# Designing a minibinder against a uteroglobin construct

The target is human uteroglobin, a small secreted protein, in a construct with the PB1m6A9 peptide between two uteroglobin segments.

Target sequence: SEICPSFQRVIETLLMDTPSSYEAAMELFSPDQDMREAGAQLKKLVDTLPQKPRESIIKLMEKIAQSSLSGWRPYIERWTGRLIVGSPSFQRVIETLLMDTPSSYEAAMELFSPDQDMREAGAQLKKLVDTLPQKPRESIIKLMEKIAQSSLCNHHHHHH

Starting binder, 94 residues: NDAEKEERIRKKLIKLIQKHAPEQPELMDRIFDAAGDDPELKEAGKKEVQAFIEKSHKELLKLAGKSPRLRAIANAFYLLQQDGRKIFVEALDN

Co-folded model of the target and the binder:
């Protein structure tokens, strides 16, 4: 997998589970109050999506994780000595979703050969995310940075 | 028609991107190993990676032509390549 399991759980609960389950998954990363509030706002928006678009977004994330564009993780681990929360490919999609235009986000998605359902679900998600004010969007970016620095995603196994 | 031609080019563009995508981290890994602690080899390696990214980007833009949509896809890949390069540069500088 190109994303750490704890972060994958946050994404899965955001899309497919209750607000309380999502909050519990997020708490593993010690979010501050701004991060909690931004996450809750995002969860409310995502929960307005019908089931099919939410399932299509999960499939898109799987397609990103399996893509040839996502084979960075073992190299980055060797260069830095650190595990990463997700490949640069996944992080680029999330960053364009949160901070860039709909056309830039659509272009980023196209790198991963989405089917029509995935394109439509992604566009619906982008419209919802774009209704968030800048501060919540910035807070979600900071949360992702905090997740990237977390020992839950940067753990090295040492066995003898 | 123009829409059909654009779709054929889009498919070629995506296929080319996916073919080249593994080449960059593989190149960067070879440079990382070769450079070791030598500052001159590190700087030469950074330039080689940037040249690789720019060459790839020019090739994709040539295929995309004047289509804003296809150029946006080429630019999305370029930004991904630069994200990877920044991580690599930081690793070399440590």
């Amino acid at each position: 997998s190109e994303i750490c399991p704890s972060f994958q759980r946050v994404i899965e609960t955001l899309l497919m589970d209750t607000p309380s389950s999502y909050e519990a998954a997020m708490e593993l990363f010690s979010p501050d109050q701004d991060m909690r509030e931004a996450g809750a706002q995002l969860k409310k928006l995502v929960d307005t999506l019908p089931q099919k678009p939410r399932e299509s977004i999960i499939k898109l994330m799987e397609k990103i994780a399996q893509s040839s564009l996502s084979g960075w993780r073992p190299y980055i681990e060797r260069w830095t000595g650190r595990l990463i929360v997700g490949s640069p490919s996944f992080q680029r999609v999330i960053e364009t979703l949160l901070m860039d235009t709909p056309s830039s986000y659509e272009a980023a998605m196209e790198l991963f050969s989405p089917d029509q359902d995935m394109r439509e679900a992604g566009a619906q998600l982008k419209k919802l995310v774009d209704t968030l004010p800048q501060k919540p969007r910035e807070s979600i970016i900071k949360l992702m940075e905090k997740i990237a620095q977390s020992s839950l995603c940067n753990h090295h196994h040492h066995h003898h | 028609n123009d829409a059909e031609k654009e779709e054929r080019i889009r498919k070629k563009l995506i296929k080319l991107i996916q073919k080249h995508a593994p080449e960059q981290p593989e190149l960067m890994d070879r440079i990382f190993d070769a450079a070791g602690d030598d500052p001159e080899l590190k700087e030469a390696g950074k330039k080689e990676v940037q040249a690789f990214i720019e060459k790839s980007h020019k090739e994709l833009l040539k295929l995309a032509g004047k289509s804003p949509r296809l150029r946006a896809i080429a630019n999305a890949f370029y930004l991904l390549q630069q994200d990877g390069r920044k991580i690599f540069v930081e690793a070399l500088d440590n």

The mostly helical site includes an aromatic patch (Trp72, Tyr75, Trp79), two exposed leucines (Leu69, Leu111) and charged residues such as Arg78, Arg92 and Glu110. The binder meets it with helices 1 and 3.

All structures and binding outcomes here are computed, and none is measured in a laboratory. Each variant changes the binder and is compared with the baseline, the best design so far.

## 1. Arg69Phe and Phe77Tyr

Q: In helix 3, Arg69 grazes target Glu110 and Phe77 rests on target Leu69. What do Arg69Phe and Phe77Tyr do?

A: The variant outperforms the start in silico and becomes the baseline. Phe69 packs against target Glu106, Ala107 and Glu110, while Tyr77 keeps the leucine contact. The new ring probably covers this surface better than a flexible arginine, though neither change is tested alone.

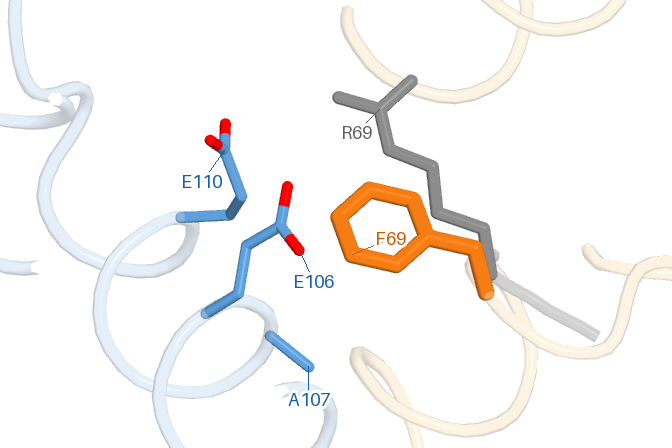
Arg69Phe beside target Glu106, Ala107 and Glu110, with the old side chain gray, the new one orange and target residues blue. Each close-up shows one of several predicted models, with close polar atoms joined by dashes; the text goes by what most predictions agree on, which may be fewer bonds.

## 2. Ile14Ala and Ile73Val

Q: Ile14 in helix 1 touches target Glu110 and Leu111, and Ile73 in helix 3 touches target Ala107 and Glu110. How do Ile14Ala and Ile73Val fare?

A: They come out behind in the prediction. Val73 keeps both partners, but Ala14 has no stable contact, and binder Ile17 and Gln18 lose contacts too. Ile14's bulk may help seat helix 1.

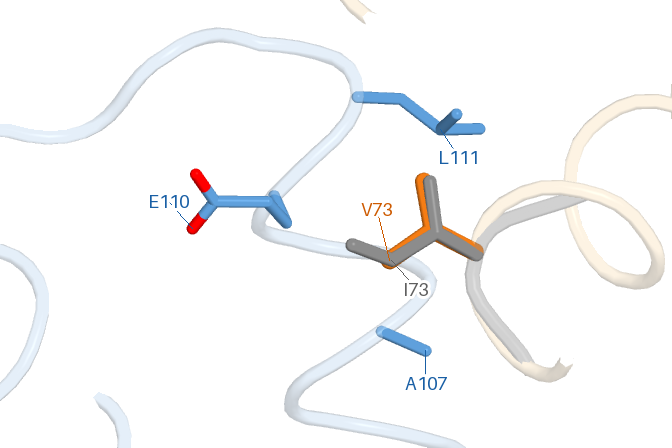
Ile73Val with target Ala107, Glu110 and Leu111.

## 3. Gln24His and Asp83Tyr

Q: Gln24 in helix 1 lies against target Trp72, and Asp83 in helix 3 forms a salt bridge with target Arg92. What about Gln24His with Asp83Tyr?

A: The prediction is about level, so the baseline stays. His24 still meets the tryptophan, and Tyr83 packs on target Pro88, Gln91 and Arg92. Added packing may offset the lost salt bridge.

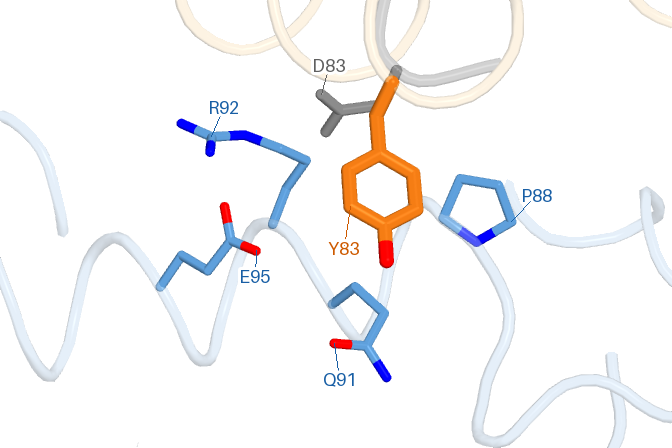
Asp83Tyr with target Pro88, Gln91, Arg92 and Glu95.

## 4. Arg10Lys and Asp83Glu

Q: Arg10 in helix 1 pairs with target Glu110 near the like-charged target Arg119, while Asp83 pairs with target Arg92. Do Arg10Lys and Asp83Glu matter?

A: Together they come out ahead in the prediction, and both enter the baseline. Lys10 has the same charged neighbours. Glu83 trades the salt bridge for packing on target Pro88 and Arg92, and sits near target Glu95, another acid. These contacts do not clearly explain the gain.

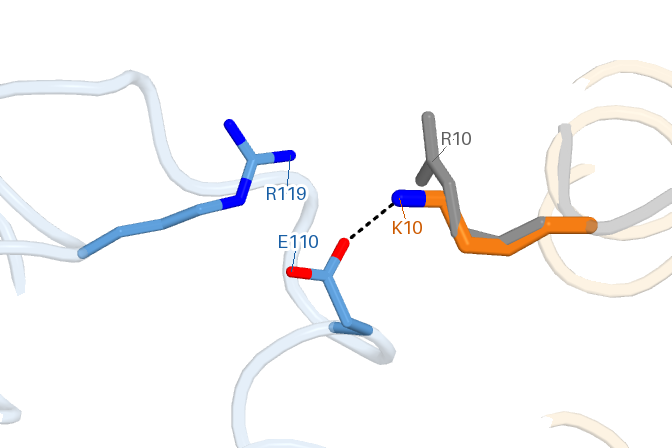
Arg10Lys with target Glu110 and Arg119.

## 5. Glu26Asn and Leu79Ser

Q: Glu26 in helix 1 skims target Tyr75, and Leu79 in helix 3 leans on target Arg92. What follows from Glu26Asn and Leu79Ser?

A: This pair underperforms in silico. Asn26 remains peripheral and Ser79 still touches the arginine, but binder Glu83 loses its packing and Tyr77 leaves target Leu111. Leucine probably suits the arginine's hydrocarbon stem better than a small polar residue does.

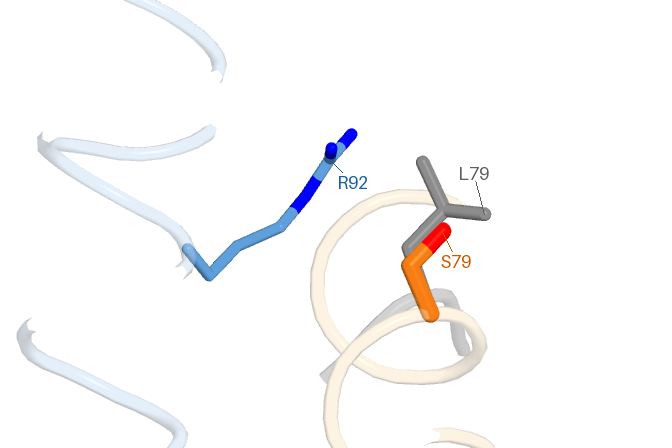
Leu79Ser beside target Arg92.

## 6. Ile17Met and Ala72Val

Q: Ile17 in helix 1 spans target Leu69 and Leu111, while Ala72 in helix 3 only brushes target Ala107. How do Ile17Met and Ala72Val compare?

A: The prediction puts them behind the baseline. Val72 packs on target Ala107, but Met17 reaches only target Leu111, and binder Ala76, Tyr77 and Leu80 lose contacts. Branched isoleucine may fit between the leucines better than flexible methionine.

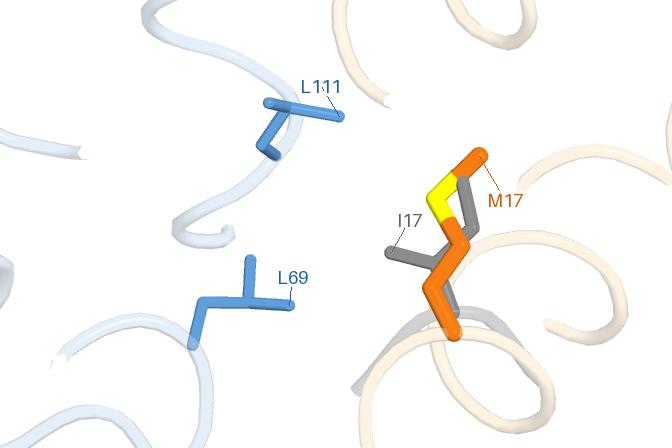
Ile17Met with target Leu69 and Leu111.

## 7. Asp29Ser and Gly84Met

Q: Asp29 in helix 1 packs on target Tyr75, forms a salt bridge with Arg78 and hydrogen-bonds to Trp79. Gly84 in helix 3 hardly meets target Trp72 and Pro88. What happens with Asp29Ser and Gly84Met?

A: The variant underperforms by a wide margin in silico. Ser29 keeps target Tyr75, but a hydrogen bond to Arg78 replaces both polar links. Met84 presses on target Trp72, Ile76 and Trp79, while binder Ile17, Gln18 and Ala21 leave target Leu69. Lost charge pairing, displacement by methionine, or both may be responsible.

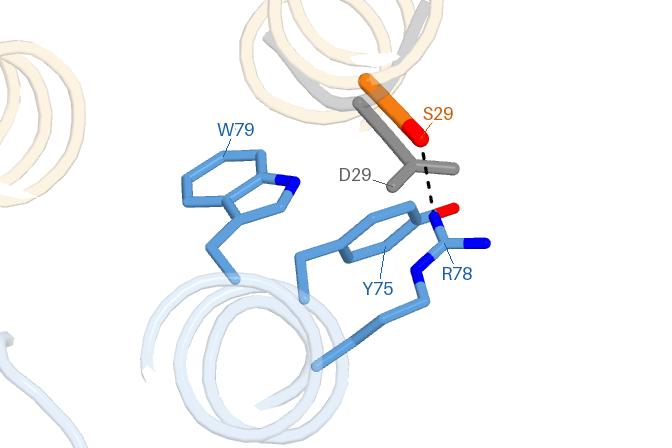
Asp29Ser with target Tyr75, Arg78 and Trp79.

## 8. Ile14Glu and Asp33Glu

Q: In helix 1, Ile14 rests on target Glu110 and Asp33 forms a salt bridge with target Arg78. Where do Ile14Glu and Asp33Glu lead?

A: They come out far behind in the prediction. Glu14 brings a negative charge near target Glu110, Glu33 scarcely touches the arginine, and binder Ile17 and Gln18 again lose contacts. Repulsion probably compounds the broken salt bridge.

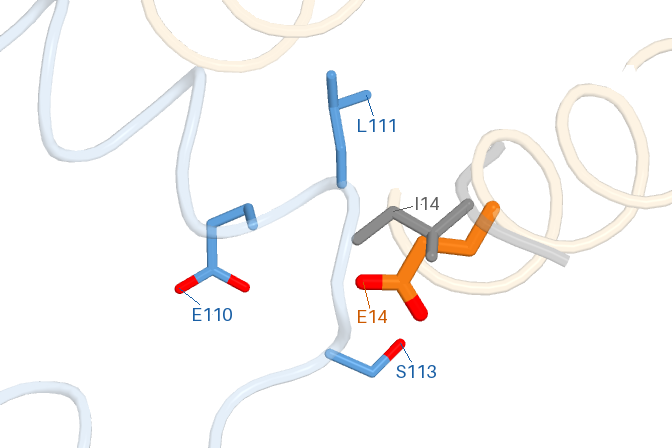
Ile14Glu with target Glu110, Leu111 and Ser113.

## 9. Ala72Ile and Phe88Lys

Q: In helix 3, Ala72 grazes target Ala107 and Phe88 packs against target Trp79. What is the effect of Ala72Ile and Phe88Lys?

A: The variant underperforms heavily in silico. It has no reliable binding position, so its contacts cannot be read. Lysine may be a poor substitute for a ring against tryptophan, or isoleucine may crowd the interface.

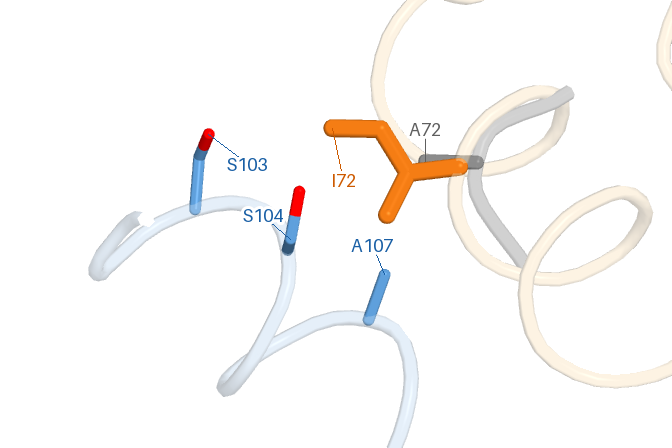
Ala72Ile, laid onto the earlier design's pose, with target Ser103, Ser104 and Ala107.

## 10. Gln18Thr and Leu79Gln

Q: Gln18 in helix 1 hydrogen-bonds with target Ser68, Ser113 and the Leu111 backbone, and packs on target Leu69. Leu79 lies on target Arg92. How do Gln18Thr and Leu79Gln do?

A: They come out behind in the prediction. Thr18 keeps only the backbone hydrogen bond to target Ser68, Gln79 still touches the arginine, and binder Ile14 leaves target Glu110. Threonine seems too short to make glutamine's links.

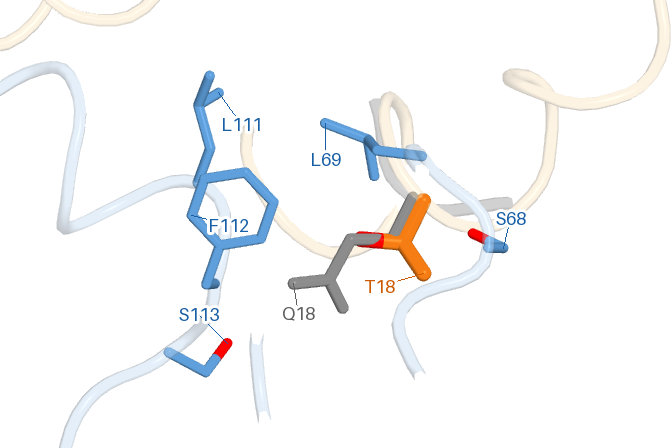
Gln18Thr with target Ser68, Leu69, Leu111, Phe112 and Ser113.

## 11. Phe32Asn and Gly84Asp

Q: Phe32 in helix 1 sits against target Trp79, and Gly84 lightly touches target Trp72 and Pro88. What do Phe32Asn and Gly84Asp bring?

A: The prediction places this variant far behind, with no trustworthy arrangement of the complex. Losing an aromatic partner for the tryptophan, or adding a charge in a tight nonpolar spot, could each explain it.

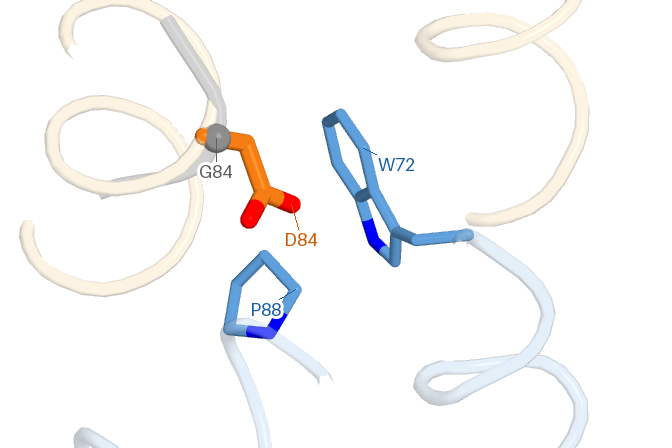
Gly84Asp, laid onto the earlier design's pose, with target Trp72 and Pro88.

## 12. Ile73His and Ile87Tyr

Q: In helix 3, Ile73 covers target Ala107 and Glu110, and Ile87 meets target Ile76. What comes of Ile73His and Ile87Tyr?

A: The variant roughly ties in silico and is not carried forward. His73 keeps both partners. Tyr87 keeps target Ile76, adds target Ile84 and Gln91, and hydrogen-bonds to the latter. Binder Glu90 gains a salt bridge with target Arg82, but binder Ile14 and Phe69 lose packing, so gains and losses may cancel.

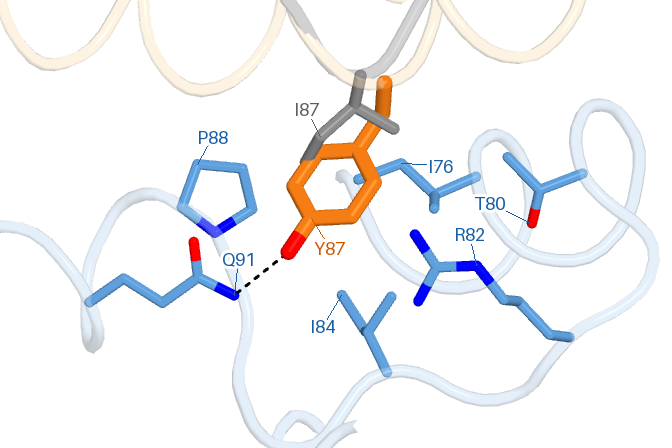
Ile87Tyr with target Ile76, Thr80, Arg82, Ile84, Pro88 and Gln91.

## 13. Ala21Gly and Ala72Val

Q: Ala21 in helix 1 rests on target Leu69, and Ala72 skims target Ala107. How does Ala21Gly with Ala72Val turn out?

A: The prediction barely moves, and the baseline stands. Gly21 nearly loses the leucine, while Val72 packs on target Ala107. Valine appears tolerable here, which hints that Ile17Met caused the setback in variant 6.

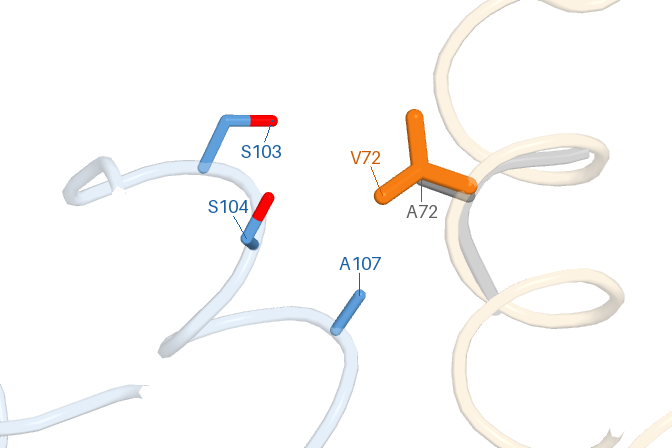
Ala72Val with target Ser103, Ser104 and Ala107.

## 14. Ile14Tyr and Pro25Lys

Q: In helix 1, Ile14 touches target Glu110, and Pro25 nestles against target Trp72 and Tyr75. What about Ile14Tyr and Pro25Lys?

A: In silico, they underperform by a large margin. Tyr14 hydrogen-bonds to target Glu110, and Lys25 keeps both rings while adding target Gly71 and a hydrogen bond to the Ser68 backbone. Yet binder Ile17 and Gln18 lose the same contacts as with every other Ile14 replacement, suggesting that isoleucine's shape helps position them.

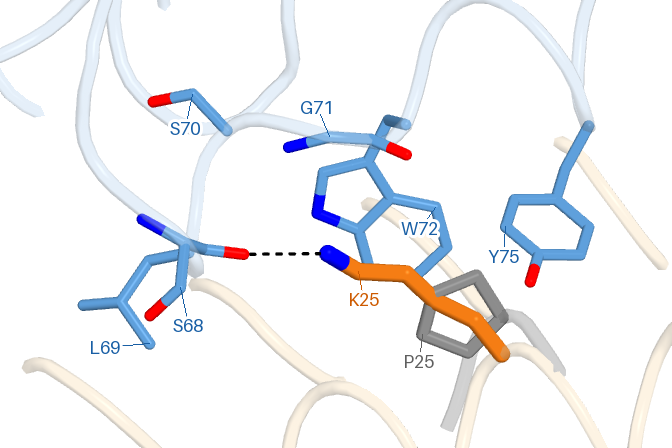
Pro25Lys with target Ser68, Leu69, Ser70, Gly71, Trp72 and Tyr75.

## 15. Leu79Ser and Ile87Ala

Q: Leu79 packs on target Arg92, and Ile87 on target Ile76. What results from Leu79Ser and Ile87Ala?

A: The pair comes out behind in the prediction. Ala87 hardly reaches the isoleucine. Ser79 still touches the arginine, but binder Glu83 loses its packing, as in variant 5. Both smaller side chains probably leave nonpolar surface uncovered.

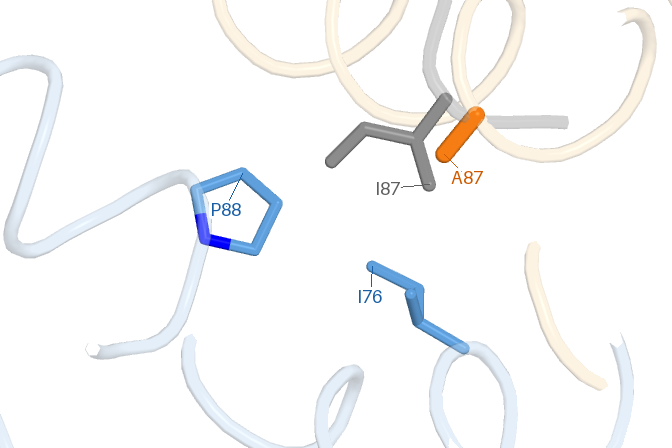
Ile87Ala with target Ile76 and Pro88.

## 16. Lys10Pro and Asp29Glu

Q: Lys10 pairs with target Glu110, and Asp29 engages target Tyr75, Arg78 and Trp79. How do Lys10Pro and Asp29Glu fare?

A: They underperform in silico. Glu29 preserves all of aspartate's interactions, whereas Pro10 makes no lasting contact. The likelier cause is proline, which removes a salt bridge and can distort a helix.

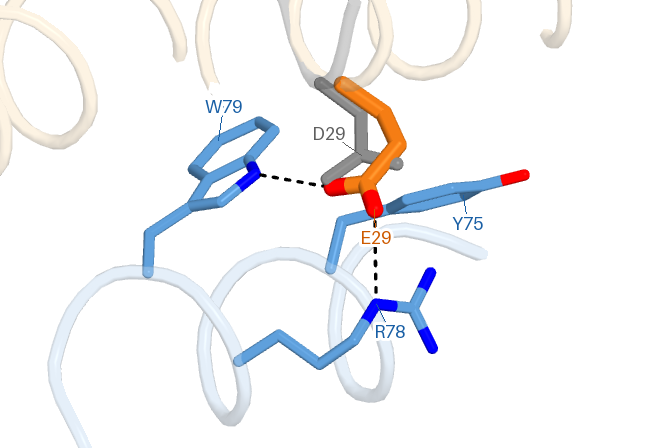
Asp29Glu with target Tyr75, Arg78 and Trp79.

## The best design

Variant 4 is the overall best, carrying Arg10Lys, Arg69Phe, Phe77Tyr and Asp83Glu. It outperforms the start in silico, and its interface is predicted with confidence.

Final sequence: NDAEKEERIKKKLIKLIQKHAPEQPELMDRIFDAAGDDPELKEAGKKEVQAFIEKSHKELLKLAGKSPFLRAIANAYYLLQQEGRKIFVEALDN

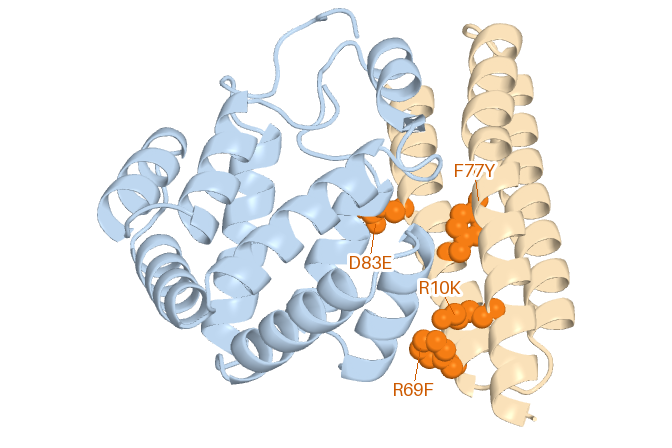
The whole final complex, with the target pale blue, the binder pale orange and side chains that differ from the start as orange spheres.

## What this target wants

Because the changes come in pairs, single-position preferences are inferences. In binder helix 1, the predictions favor a positive residue at 10 and isoleucine at 14 beside target Glu110, Ile17 between the target's leucines, and Gln18 for its hydrogen bonds. They also favor acids at binder positions 29 and 33 facing target Arg78, with Pro25, Phe32 and helix 3's Phe88 against the aromatic patch.

Elsewhere in helix 3, they favor Phe69 and Tyr77 together, Leu79 and Glu83 against target Arg92, glycine at 84 and a sizeable side chain at 87. Binder positions 21, 24 and 73 seem more tolerant.

The predictions argue against replacing Ile14, putting proline at 10, adding bulk or charge at 84, and making positions 32, 79 or 88 polar. New contacts bring no predicted benefit when established ones slip away.